User: A tyrosine on a helix of plant L-dopachrome isomerase lies amid the site this nanobody faces.

The target: MPTLNLYTNVPVDTVVASDILKDATKAVAKIIGKPESYVMILLNGSVPIAFAGTEAPAAYGELISIGGLGPSVNGKLSSTIAEILETKLSIDCSRFYIKFYDVQRSFFGFNGSTF

The starting nanobody: QVQLQESGGGLVAAGGSLRLSCAASGNNFILPVMGWYRQAPGKERELVASIDVFGITNYADSVKGRFTISRDNAKNTVYLAMASLKPEDTAVYYCAAIDPEDLTIELDDPSAYDYWGQGTQVTVSS

The two are predicted to dock like this:
Amino acid sequence: MPTLNLYTNVPVDTVVASDILKDATKAVAKIIGKPESYVMILLNGSVPIAFAGTEAPAAYGELISIGGLGPSVNGKLSSTIAEILETKLSIDCSRFYIKFYDVQRSFFGFNGSTF
Amino acid sequence: QVQLQESGGGLVAAGGSLRLSCAASGNNFILPVMGWYRQAPGKERELVASIDVFGITNYADSVKGRFTISRDNAKNTVYLAMASLKPEDTAVYYCAAIDPEDLTIELDDPSAYDYWGQGTQVTVSS
């Protein structure tokens, strides 16, 4: 149930997108300690973004999880996702924001119900 | 409160078959992992099999090829089909489930499981 939603103003072709989705799935699952089968990654390229008054390459992320988050885990998630975006999309880590959401199971829907 | 109720245990001859069932009841939420543990006299509780909502299974080496775990998500029920039973399979079999908030990759660690049934005895006679 960890869900990472990524937005960037960088255009992302299909091959690079697939590579990012795979790397992010493995990283999120490993760092949070949840099975990969419960991880969802969304990647939205070519989204208009201004950061510090400029449209230079940037990204924004949201990570939602039912538990498994905290200061240490969040720090590792932030740095690892930033490395993926820098390596794959040439986005400077200083131009990436990510927000973390720890949600209760009743506020997370799946399979026509909640967790 | 989630409640797990086992059924289907009993006495069976070596080489025989048995089918365990475990029905979950309680609050309206999904149990991401359900499974079976067993405990023989004088031994620690050990994982037999686990299954998630996607049908991904994990088996102890000692039961691979002989036991099959399955799950009916609509009925909140997990099953264990046991074939080619051996005297070494004699144990109390416990149904177990993981709360979504405690979901972990360490599925063979009994401390990962939040909900436990009362247990059902399986005895395999030689």

How are mutations judged?

Advisor: Structures and binding changes alike come from computer predictions, not experiments. Each design is compared with the reference, the best so far. Mutations are always in the binder, and the residues they contact are the target's. Numbering is sequential along each chain, not an antibody scheme.

User: Binder N28 grazes target S113 and T114, while F54 in CDR2 rests on S37, Y38 and F110. Could N28T with F54L boost affinity?

Advisor: No, predicted binding drops. No reliable pose emerges, so lost aromatic packing at 54 is only a possible cause.

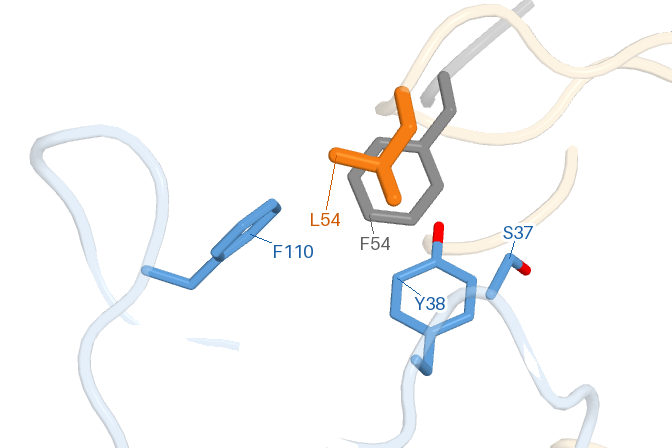
F54L beside target S37, Y38 and F110, with the old side chain gray, the new orange and the target blue. Dashes in these pictures mark polar contacts in a single prediction; the text follows the consensus of the predictions, so the two can differ.

User: In CDR3, P100 lies against I66, R105 and F115, and I105 shares a backbone hydrogen bond with G33. Does P100R with I105F hold the target more firmly?

Advisor: No, less firmly in the prediction, with uncertain placement. Arginine may repel target R105, or phenylalanine may not fit.

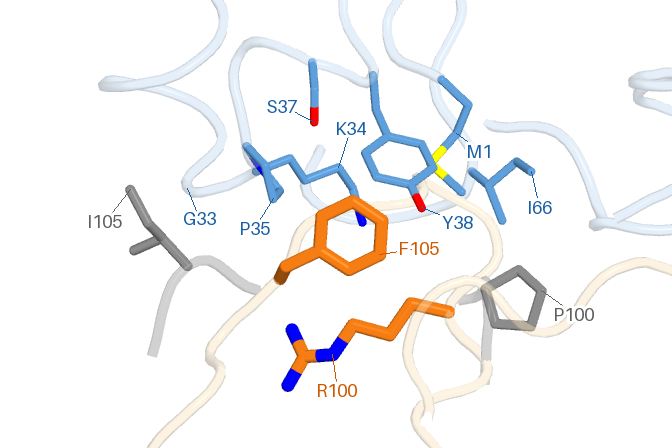
P100R and I105F overlaid on the earlier pose, near target G33, P35 and I66.

User: In CDR1, I30 touches F110 and S113 through F115, bonding to T114's backbone, while P32 contacts Y38. Would binding be better or worse after I30H and P32V?

Advisor: Better, as modelled, so this becomes the reference. H30 meets F110, T114 and F115, and V32 keeps Y38 while adding F115. Binder D52 and E101 gain hydrogen bonds to Y38 and K34, respectively. The loop may fit this aromatic patch better, though neither mutation is isolated.

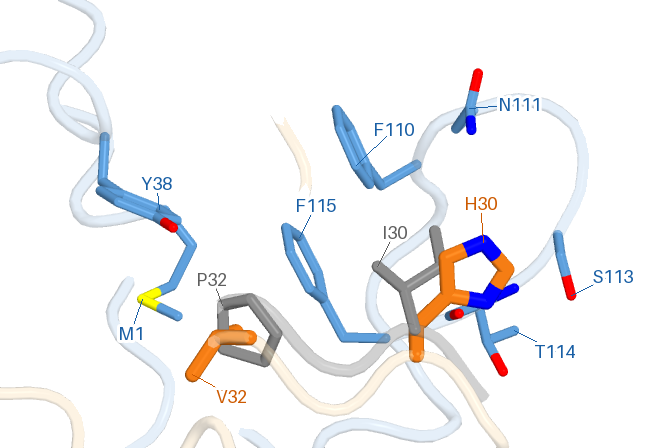
I30H and P32V near target Y38, F110, T114 and F115.

User: N28 now hydrogen-bonds to T114, and F54 still covers S37, Y38 and F110. Determine whether N28W with F54L retains, exceeds or falls short of the reference's binding.

Advisor: It is predicted to fall short, without a dependable pose. Both F54L designs lose, casting suspicion on leucine, but both also change N28.

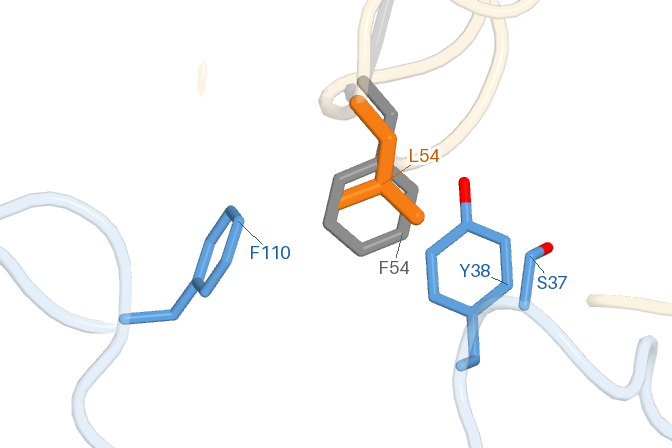
F54L against target S37, Y38 and F110.

User: H30 sits against F110, T114 and F115, while T104 skims G33 and P35. Could H30Y with T104W strengthen binding?

Advisor: No, weaker binding is expected. The geometry is unresolved, though the larger rings might crowd the interface.

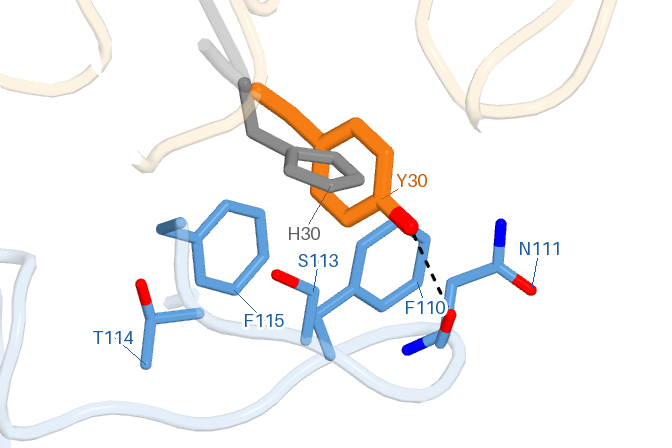
H30Y near target F110, T114 and F115.

User: N28 bonds to T114, and D99 forms a salt bridge with R105. I'm curious whether N28V with D99Q grips more firmly.

Advisor: No, about as firmly by prediction, so the reference stays. V28 has no lasting contact, and Q99 hydrogen-bonds to R105. Binder E101 picks up a salt bridge to R105, perhaps compensating.

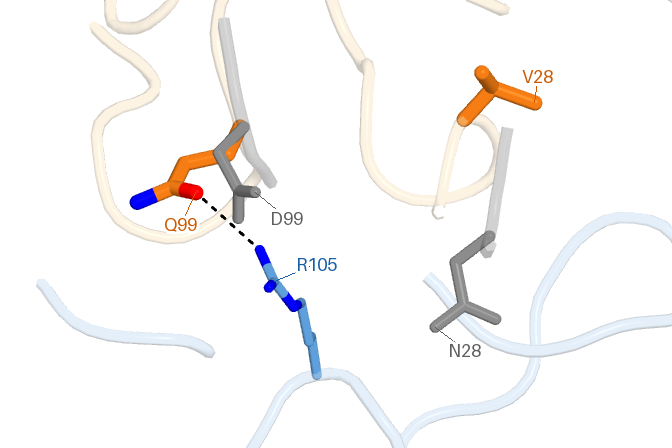
N28V and D99Q with target R105, the old binder overlaid on the new pose.

User: V53 leans on Y38 and F110, and T104 hardly reaches G33 and P35. Is binding better or worse after V53A and T104E?

Advisor: Worse, the prediction suggests. A53 keeps both partners and E104 stays peripheral, but binder D52 loses its Y38 hydrogen bond and L103 its M1 contact. Alanine may fill the space too poorly.

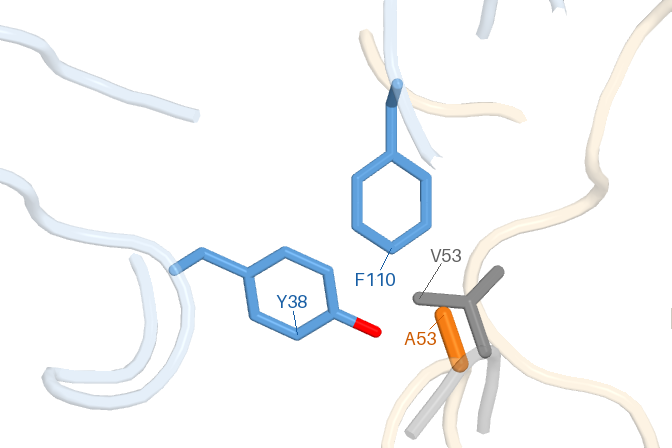
V53A beside target Y38 and F110.

User: L31 brushes R105, and F54 rests on S37, Y38 and F110. Does L31F with F54I match, exceed or trail the reference?

Advisor: It trails far behind in predicted binding, with no trustworthy pose. Position 54 may need its ring, although L31F could contribute.

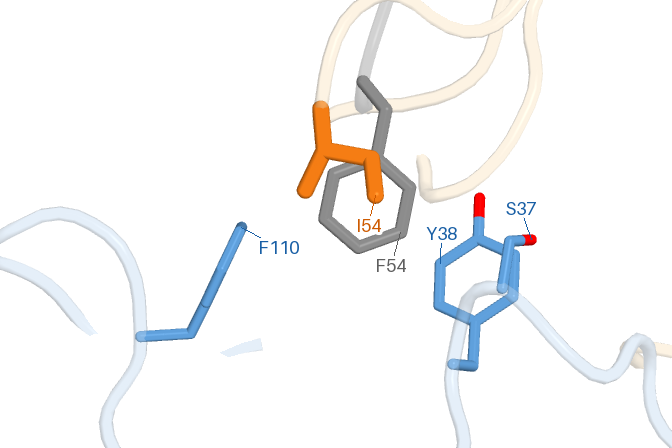
F54I beside target S37, Y38 and F110.

User: V53 contacts Y38 and F110, and I105 now touches P35. Could V53F with I105D boost affinity?

Advisor: Yes, predicted binding rises, making this the reference. F53 meets F110 and N111, with a backbone hydrogen bond to Y38. D105 bonds to G33's backbone and lies against K34. Binder D52 switches its hydrogen bond to S37, and P100 loses I66 and K34. The ring's reach may help, as may an acid near lysine, though no salt bridge appears there.

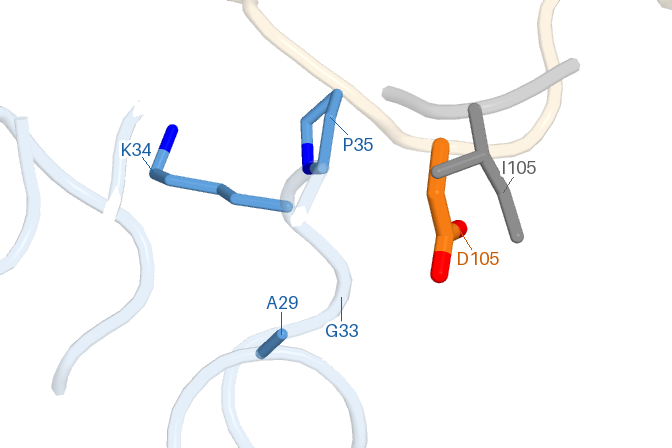
I105D near target G33, K34 and P35.

User: H30 and F53 both touch F110 and N111, and H30 bonds to the T114 and F115 backbone. Does H30D with F53I leave the target bound more firmly?

Advisor: No, far less firmly, as computed. D30 merely grazes N111, while I53 contacts Y38 and F110. Losing histidine's hold on the target's C-terminus plausibly matters.

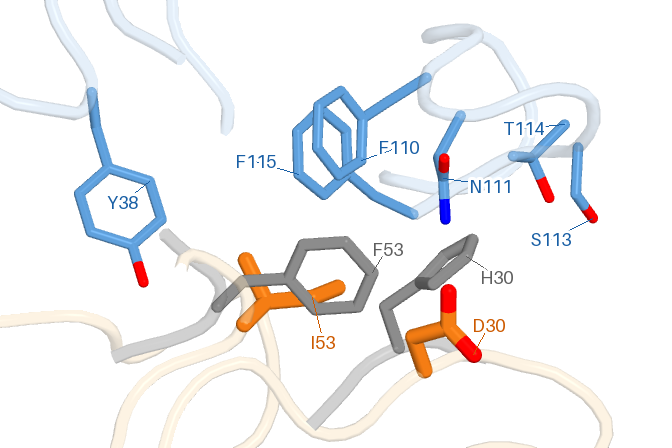
H30D and F53I near target Y38, F110, N111 and F115.

User: L103 nestles among M1, P35 and Y38, with a backbone bond to K34, and T104 skims G33 and P35. Better or worse after L103I and T104S?

Advisor: Far worse in the prediction, with no settled pose to explain it. Both changes look mild, but isoleucine branches nearer the backbone and may not fit leucine's niche.

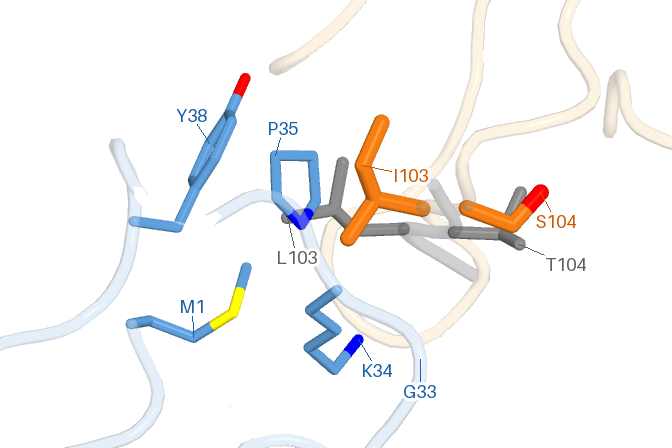
L103I and T104S near target M1, P35 and Y38.

User: F29 lies on R105, and L103 on M1, P35 and Y38. Determine how F29H with L103R compares with the reference.

Advisor: Its expected binding falls far short, and its placement is unclear. Putting charge into a largely nonpolar niche may be costly.

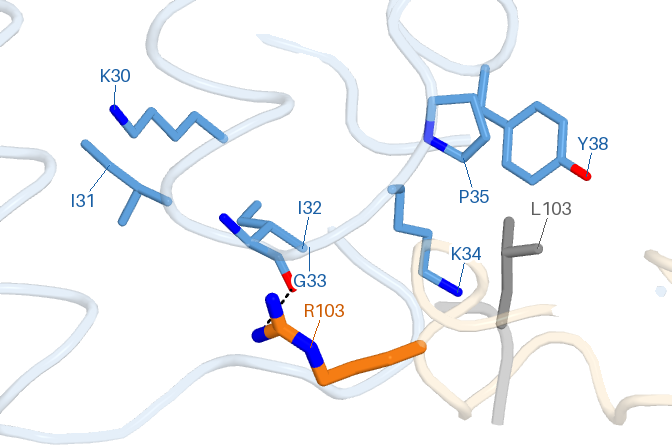
L103R near target K34, P35 and Y38.

User: H30 contacts F110, N111, T114 and F115, and V32 touches Y38 and F115. Could H30W with V32Y improve binding?

Advisor: No, predicted binding falls sharply. No convincing pose forms, perhaps because these rings need too much room.

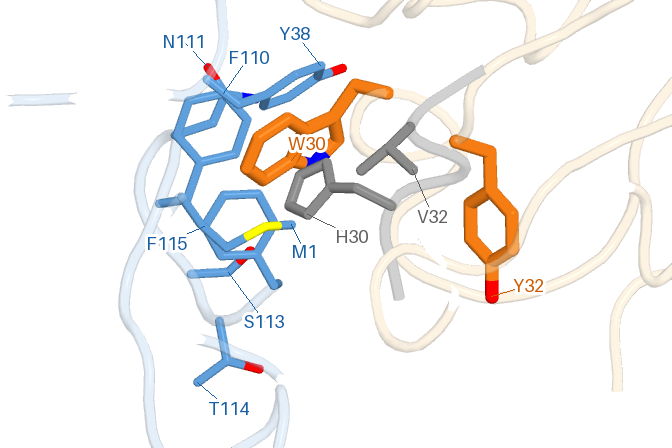
H30W and V32Y overlaid on the earlier pose, near target Y38, F110 and F115.

User: D52 hydrogen-bonds to S37 and touches Y38, while D99 pairs with R105. I wonder whether D52L with D99Q holds more firmly.

Advisor: Yes, more firmly as modelled, and it becomes the reference. L52 settles against P35 and Y38, while Q99 scarcely reaches R105. D99Q was earlier part of a neutral pair, so leucine's nonpolar packing is the likelier cause, though unproven.

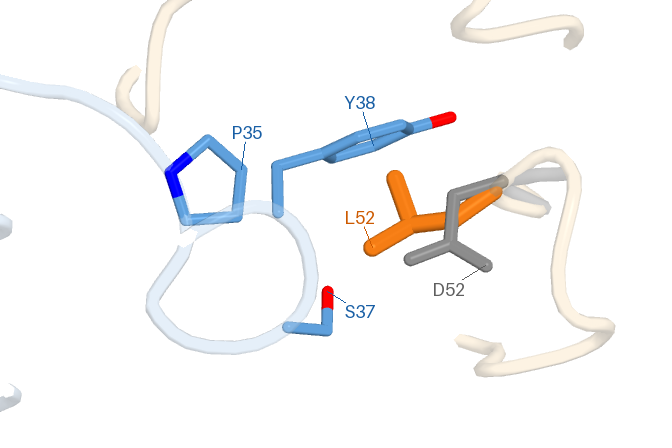
D52L beside target P35, S37 and Y38.

User: F29 rests on R105, and F53 on F110 and N111. Would binding be better or worse after F29E and F53T?

Advisor: Far worse, by prediction. E29 gains a salt bridge to R105 and T53 hydrogen-bonds to Y38, but binder H30 loses its hydrogen bonds to F115. The new polar contacts apparently cannot replace aromatic packing.

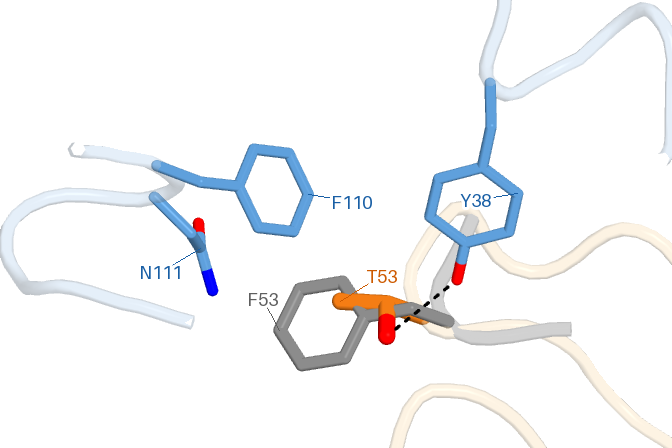
F53T beside target Y38, F110 and N111.

User: Which design is best overall?

Advisor: The one carrying I30H, P32V, D52L, V53F, D99Q and I105D, predicted to bind far better than the start, with a confidently modelled interface.

Its sequence: QVQLQESGGGLVAAGGSLRLSCAASGNNFHLVVMGWYRQAPGKERELVASILFFGITNYADSVKGRFTISRDNAKNTVYLAMASLKPEDTAVYYCAAIQPEDLTDELDDPSAYDYWGQGTQVTVSS

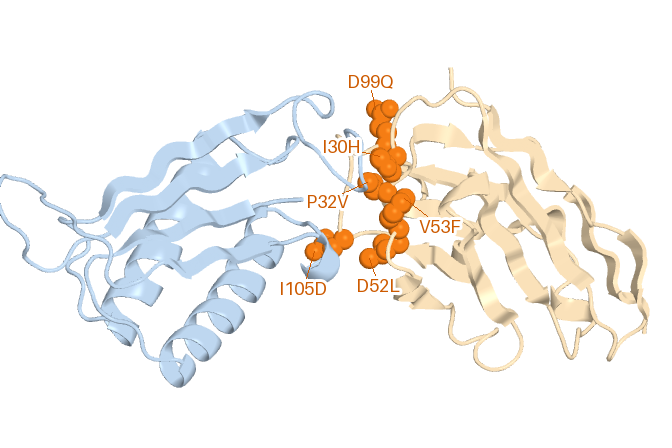
The final complex, target pale blue and binder pale orange, with mutated side chains as orange spheres.

User: What does this target want from a binder?

Advisor: The predictions favor nonpolar cover for target P35, Y38, F110 and F115, supplied by a compact binder V32, leucines at 52 and 103, and phenylalanines at 53 and 54. They also favor H30 bonding to the target's C-terminal backbone and D105 beside target G33 and K34. Binder F29, P100 and acidic E101 engage target R105, while an acid at binder position 99 seems dispensable.

Because mutations come in pairs, individual blame is tentative. Still, the predictions disfavor binders with bulkier rings at 30 and 32, smaller side chains at 53 or 54, acids at 29 or 30, arginine at 100, or isoleucine or arginine at 103.